Nanobody recognition of an acidic patch on adenylate dimethylallyltransferase

A surface rich in carboxylates poses a chemical problem for a binder: its charged groups are well hydrated, and covering them costs energy that other contacts must repay. This site on adenylate dimethylallyltransferase mixes glutamates and an aspartate with arginines, prolines, leucines and a tyrosine, spread over loops and helices. The binder is a 126-residue nanobody. All structures and binding effects described here are computed, and none is measured.

Target sequence: MLLHLIYGPTCSGKTDMAIQIAQETGWPVVALDRVQCCPQIATGSGRPLESELQSTRRIYLDSRPLTEGILDAESAHRRLIFEVDWRKSEEGLILEGGSISLLNCMAKSPFWRSGFQWHVKRLRLGDSDAFLTRAKQRVAEMFAIREDRPSLLEELAELWNYPAARPILEDIDGYRCAIRFARKHDLAISQLPNIDAGRHVELIEAIANEYLEHALSQERDFPQWPEDGAGQPVCPVTLTRIR

Starting nanobody: QVQLQESGGGLVMTGGSLRLSCAVSGRIFSTSPMAWFRQAPGKEREFVSGMDGYDDGLYSADSVKDRFTISRDKTKNTVYLQMNSLKPEDTAVYYCAAGKFFSLGDVRDPEKYNYWGQGTQVTVSS

The predicted pose of the binder on its target:
Amino acid sequence: MLLHLIYGPTCSGKTDMAIQIAQETGWPVVALDRVQCCPQIATGSGRPLESELQSTRRIYLDSRPLTEGILDAESAHRRLIFEVDWRKSEEGLILEGGSISLLNCMAKSPFWRSGFQWHVKRLRLGDSDAFLTRAKQRVAEMFAIREDRPSLLEELAELWNYPAARPILEDIDGYRCAIRFARKHDLAISQLPNIDAGRHVELIEAIANEYLEHALSQERDFPQWPEDGAGQPVCPVTLTRIR
Amino acid sequence: QVQLQESGGGLVMTGGSLRLSCAVSGRIFSTSPMAWFRQAPGKEREFVSGMDGYDDGLYSADSVKDRFTISRDKTKNTVYLQMNSLKPEDTAVYYCAAGKFFSLGDVRDPEKYNYWGQGTQVTVSS
């Protein structure tokens, strides 16, 4: 079985790359993302739109209510192993995401050390100013009022009616920043979807900077696979530990 | 603005079948929960059948399990309730309900639904 691993920071184009490969191969994409397991935050967690999938299949490791909390890394890793193991007779599978903790669980597990051929692509943060330009555009898209999915701010406003969801949202990039913004400006959360253009731009910039902070953490804390890992049978953790 | 319109109710004999339809208009998402509830005279409104939109999960009250089936035609933006083997105790006004975005709770809880139709009468005679 060939595993096509695509990992990198948020706003790096990894999801679009995964979709393109899925179109060419017919293989499904498994999302390596614990936050995307909650459909109620599909927009702010960065799930691709159904129209963007272009008839490709994206598999999430869970479908859970946000009030049950974000799927923990060990549980996500067990579910990932199940998805891969169940498909061992298939030609290939695409693994795409940026969860630091899930990727590090993979790097430590003997499950990945044999029985697979690897093609690995790591996307990089690159220039911080170029990143911020992309991040602002992405946040603006997440704020857009659409007919097919609620905006990030609409998700937040609705979820805020559930007291159990509030502390969870305060720990998720994008939502955390929007909540702090509302407090700073003495706004009710319900008012955020309808704020004036000047405050709208200010919030987009604040979230983009929050995304940069997360991307810097990803660049620092991701495990390392060999970049020429196409067809490679060896787990990167084994290579790292030898040194 | 979201509007729900039920149709397909009427009078039917015990053991018969009916198909209820719910036409949905306005801004409703594929992840929005959809359900049928019913209310007999002098009784509280009760859950009949529903879907949560996450994993195409289907839910039914025990009293209608294996007799009633909810389905959705996304291209027509219509929800159906197929009712088979009807009994006199199924006599009620049937309501279509929809959530605004999603449901973070029990699909059977009427408080989780933001939009309601006017209802359609189903009468099952002996």

Numbering runs sequentially along each chain, without an antibody numbering scheme. At the outset, the binder touches the target through R27 and F29 in CDR1, Y54 in CDR2, and F101, F102 and L104 in CDR3. Each round mutates the parent, meaning the best design so far.

Round 1. Changing F to I at position 101 and F to N at position 102 is predicted to diminish binding. In the parent, the first ring lies against target P150 and E158, and the second against Q40, E158 and L159. The variant has no reliable pose. Lost nonpolar surface is a plausible cause, though the two mutations cannot be judged separately.

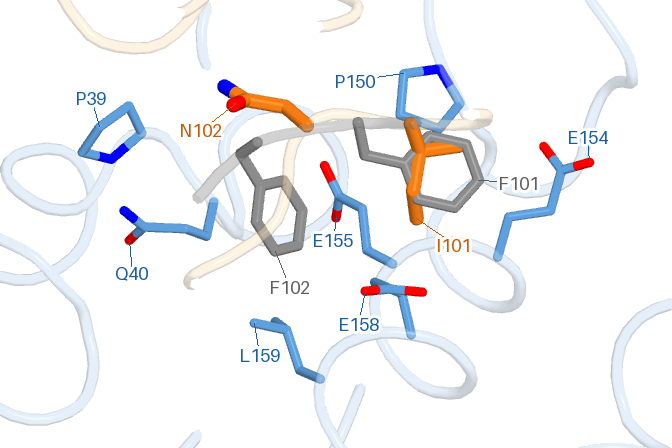
F to I at 101 and F to N at 102, with old side chains gray, new ones orange and target residues, including Q40, P150, E158 and L159, blue. The close-ups each come from a single predicted structure, whose polar contacts are dashed; only those that persist from model to model count as bonds in the text.

Round 2. With L to K at position 104, computed binding goes down sharply. The leucine nestles among target Q40, P65, L159 and Y162, whereas the lysine variant cannot be placed with confidence. This corner is uncharged despite the acids nearby, and probably offers little compensation for burying an ammonium group.

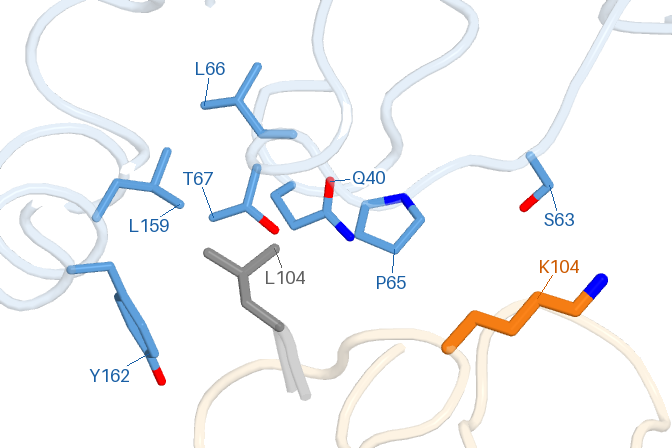
L to K at 104, laid onto the parent's pose near target Q40, P65, L159 and Y162.

Round 3. F to M at position 101 is predicted to boost binding, and the variant becomes the parent. Methionine keeps the ring's contacts with target P150 and E158 and adds E154, although binder L104 loses touch with target L159. A flexible thioether chain may follow the aliphatic stems of the glutamates better than a rigid ring does.

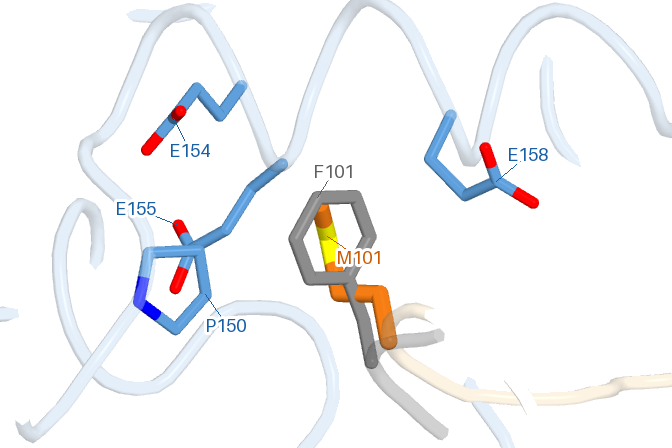
F to M at 101, beside target P150, E154, E155 and E158.

Round 4. Predicted affinity rises with Y to W at position 54 and D to N at position 55, and both are carried forward. The tyrosine touches target P39, Q40 and P65; tryptophan keeps both prolines and trades Q40 for R64. Residue 55 only grazes target S63 in either form. The broader ring may cover the prolines better, and the amide removes a negative charge, but neither can be credited alone.

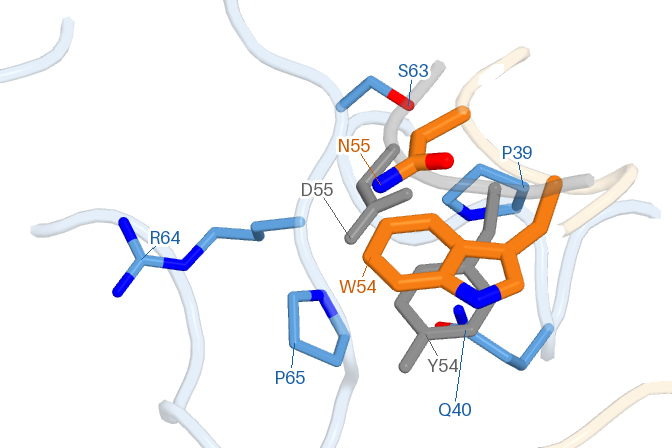
Y to W at 54 and D to N at 55, with target P39, Q40, S63, R64 and P65.

Round 5. The variant with R to D at position 27 scores far below the parent. Arginine forms a salt bridge with target E154, hydrogen-bonds to the backbone of R146 and rests against E147. Aspartate makes no lasting contact, and the nanobody adopts a different pose. A short anion is presumably ill suited to a place between two glutamates.

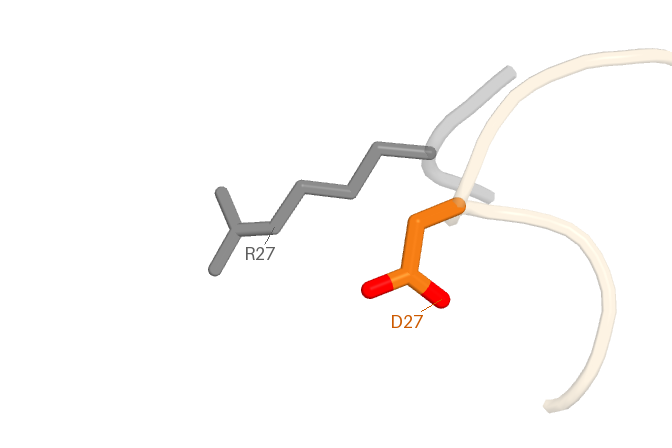
R to D at 27, with the old binder laid onto the new pose and no target residue close enough to draw.

Round 6. P to R at position 110 is predicted to be tolerated, with no clear gain, so the parent stays. Neither side chain at this CDR3 position holds a contact with the target. A positive charge placed here appears to add nothing, even against an acidic site.

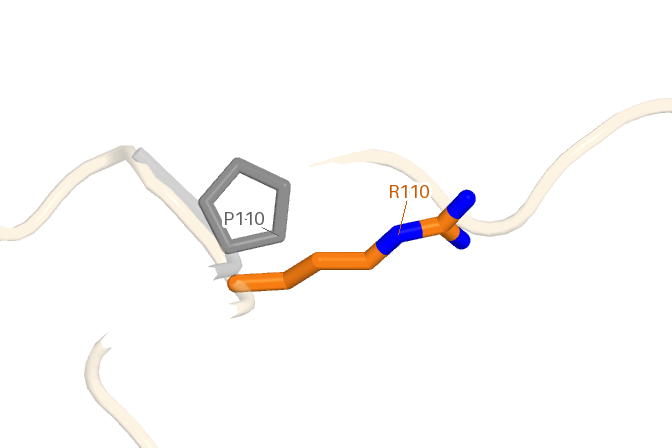
P to R at 110, with no target residue near enough to show.

Round 7. Together, M to F at position 101 and S to P at position 103 are predicted to be severely damaging. Phenylalanine touches target P150, E154 and E158, as methionine does. The serine brushes target Y162 and the proline brushes Q40, while a hydrogen bond from the backbone of binder L104 to Y162 disappears. The reversion undoes the mutation of round 3, and proline may also constrain the loop unfavorably.

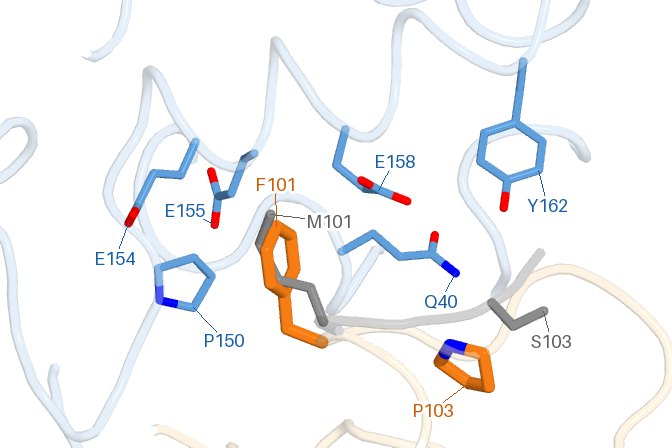
M to F at 101 and S to P at 103, among target Q40, P150, E154, E158 and Y162.

Round 8. G to F at position 105 leaves computed binding about level and is not kept. Like the glycine, the ring only skims target Y162. The backbone hydrogen bond from binder L104 to Y162 is lost here too, which suggests that its loss alone does not explain round 7.

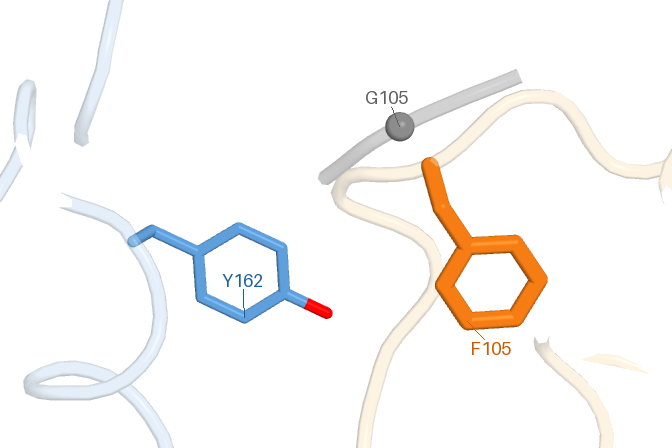
G to F at 105, next to target Y162.

Round 9. Predicted affinity falls steeply with R to Q at position 27 and S to L at position 103. No dependable pose emerges. Glutamine can donate hydrogen bonds but cannot replace the salt bridge to target E154, and leucine adds bulk where serine scarcely meets Y162. The arginine is the likelier loss, though this pair does not isolate it.

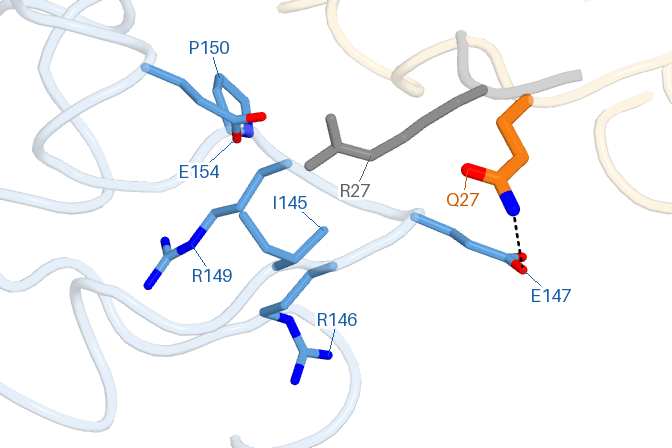
R to Q at 27, near target R146, E147 and E154.

Round 10. Combining M to V at position 101 with L to N at position 104 is predicted to diminish binding greatly. In the parent, methionine spans target P150, E154 and E158, and leucine meets Q40, P65, T67 and Y162. The variant's placement is uncertain. Valine may be too short and asparagine too polar, and either could account for the result.

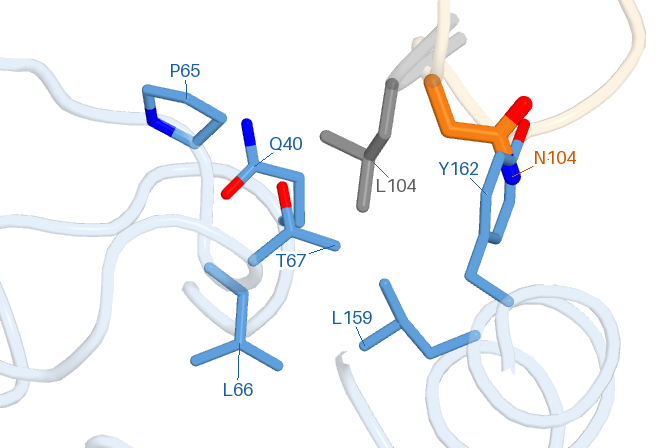
L to N at 104, laid onto the parent's pose beside target Q40, P65, T67 and Y162.

Round 11. R to Y at position 27 scores well below the parent, by a large margin, and yields no trustworthy pose. Tyrosine offers size and a hydroxyl, but no cation to pair with target E154. Taken with the aspartate and glutamine variants, this suggests that the position needs arginine's combination of charge, reach and hydrogen bonding.

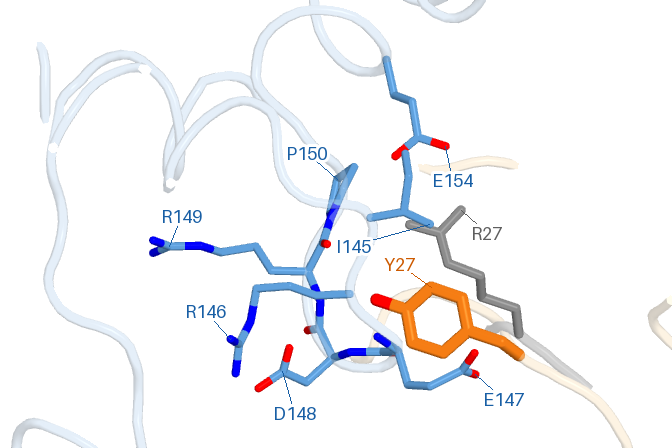
R to Y at 27, laid onto the parent's pose near target R146, E147 and E154.

Round 12. Computed binding goes far down with F to L at position 29. The phenylalanine lies along four consecutive target loop residues, E147, D148, R149 and P150, while the leucine variant has no convincing pose. Hydrophobicity alone seems insufficient, and the flat face of the ring may be what fits this loop.

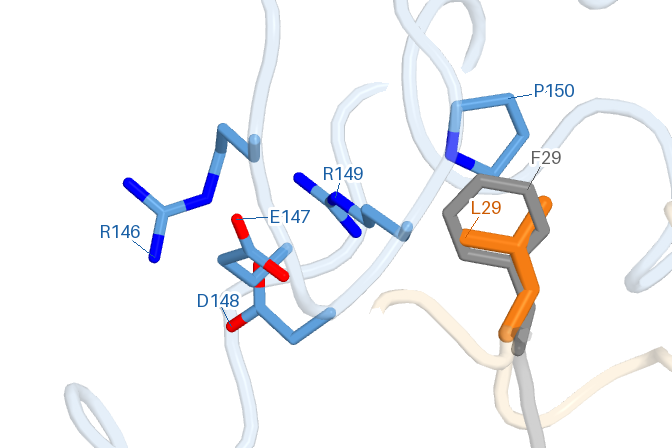
F to L at 29, against the target loop from R146 to P150.

Round 13. G to R at position 105 is predicted to be highly damaging. Arginine presses against target Y162, which glycine hardly reaches, and binder S103 gains a hydrogen bond to the same tyrosine. These added contacts do not explain the decline. Since phenylalanine is tolerated here, charge is a more plausible cause than bulk.

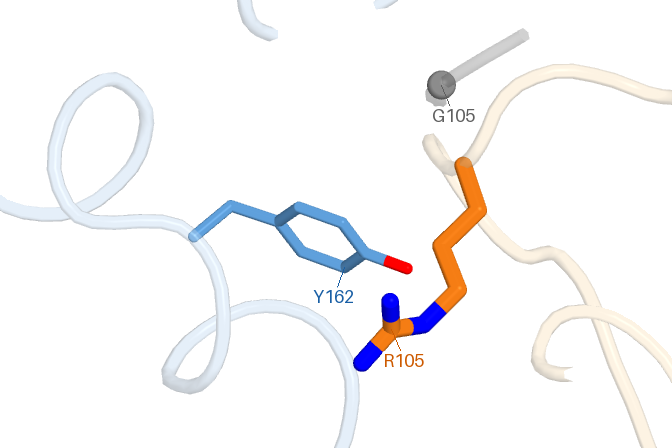
G to R at 105, beside target Y162.

Round 14. D to N at position 52 is predicted to be advantageous, giving a new parent. Neither form of this CDR2 residue steadily touches the target, so contacts offer no explanation. Removing a negative charge may ease repulsion from the acidic surface, or may help the loop that carries binder W54 to settle.

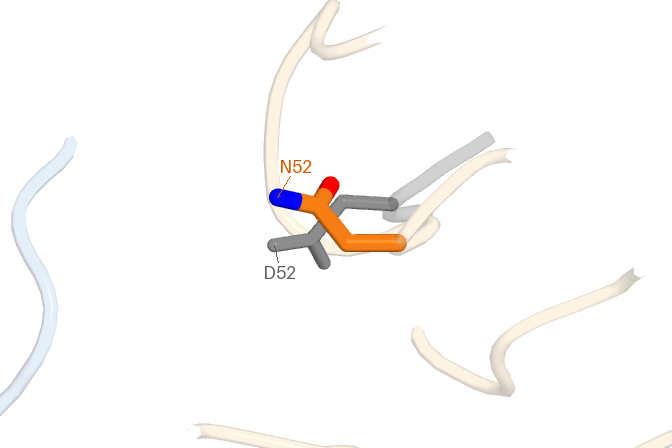
D to N at 52, with no target residue within drawing distance.

Round 15. With F to I at position 29, predicted affinity falls a long way. Isoleucine retains target R149 and P150 but gives up E147 and D148, and a new contact between binder F102 and target E155 does not compensate. As with leucine, a smaller aliphatic group appears unable to stand in for the ring.

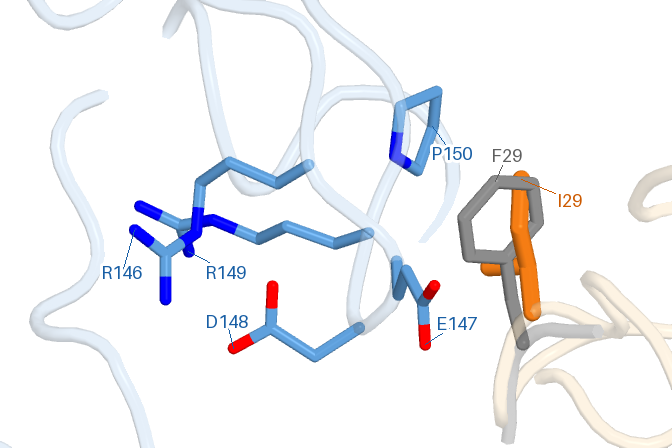
F to I at 29, alongside target E147, D148, R149 and P150.

Round 16. The pairing of F to L at position 102 and G to H at position 105 scores far below the parent. Leucine preserves the contacts with target Q40, E158 and L159 and adds E155. Histidine leans on Y162, which glycine only grazes, and binder T31 now meets target P39. The extra contacts do not account for the outcome, and the cost cannot be assigned to either mutation.

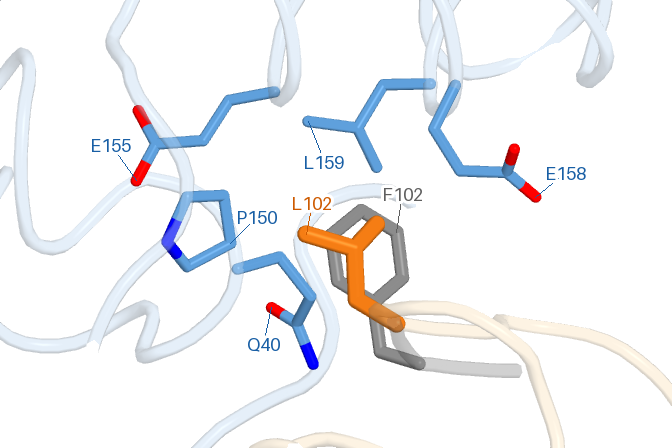
F to L at 102, among target Q40, E155, E158 and L159.

The best design is the parent established in round 14. It carries N52, W54, N55 and M101, and its computed binding is far above that of the starting nanobody, with moderate confidence in the modelled interface.

Final nanobody: QVQLQESGGGLVMTGGSLRLSCAVSGRIFSTSPMAWFRQAPGKEREFVSGMNGWNDGLYSADSVKDRFTISRDKTKNTVYLQMNSLKPEDTAVYYCAAGKMFSLGDVRDPEKYNYWGQGTQVTVSS

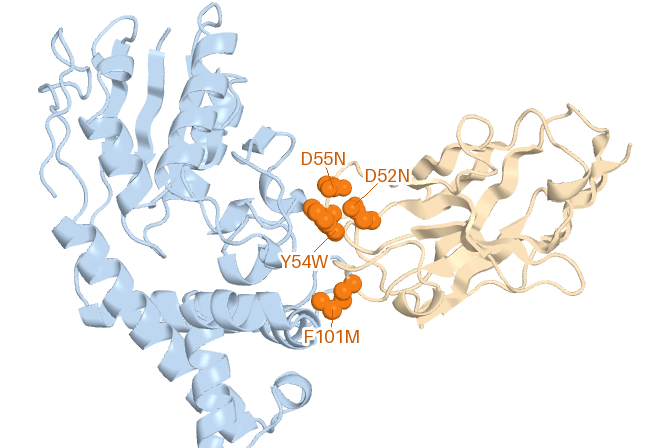
The final complex, with the target pale blue, the binder pale orange and side chains that differ from the start as orange spheres.

The predictions favor a binder that meets this acidic site with one well-placed cation and several fitted nonpolar groups. In CDR1, they favor R27 to pair with target E154 and bond to the R146 backbone, and aromatic F29 to cover the loop from E147 to P150. In CDR3, they favor flexible M101 across target P150, E154, E155 and E158, and nonpolar L104 against Q40, P65 and Y162. Binder F102, against target Q40, E158 and L159, is best retained, although it is never mutated alone. In CDR2, the preferred combination is W54, lying on target P39, R64 and P65 with a backbone hydrogen bond to S63, and neutral amides at 52 and 55. The predictions discourage replacing R27, putting branched aliphatic groups at 29, or introducing lysine at 104 or arginine at 105. Neither added positive charge nor additional contacts are enough in themselves to improve computed binding.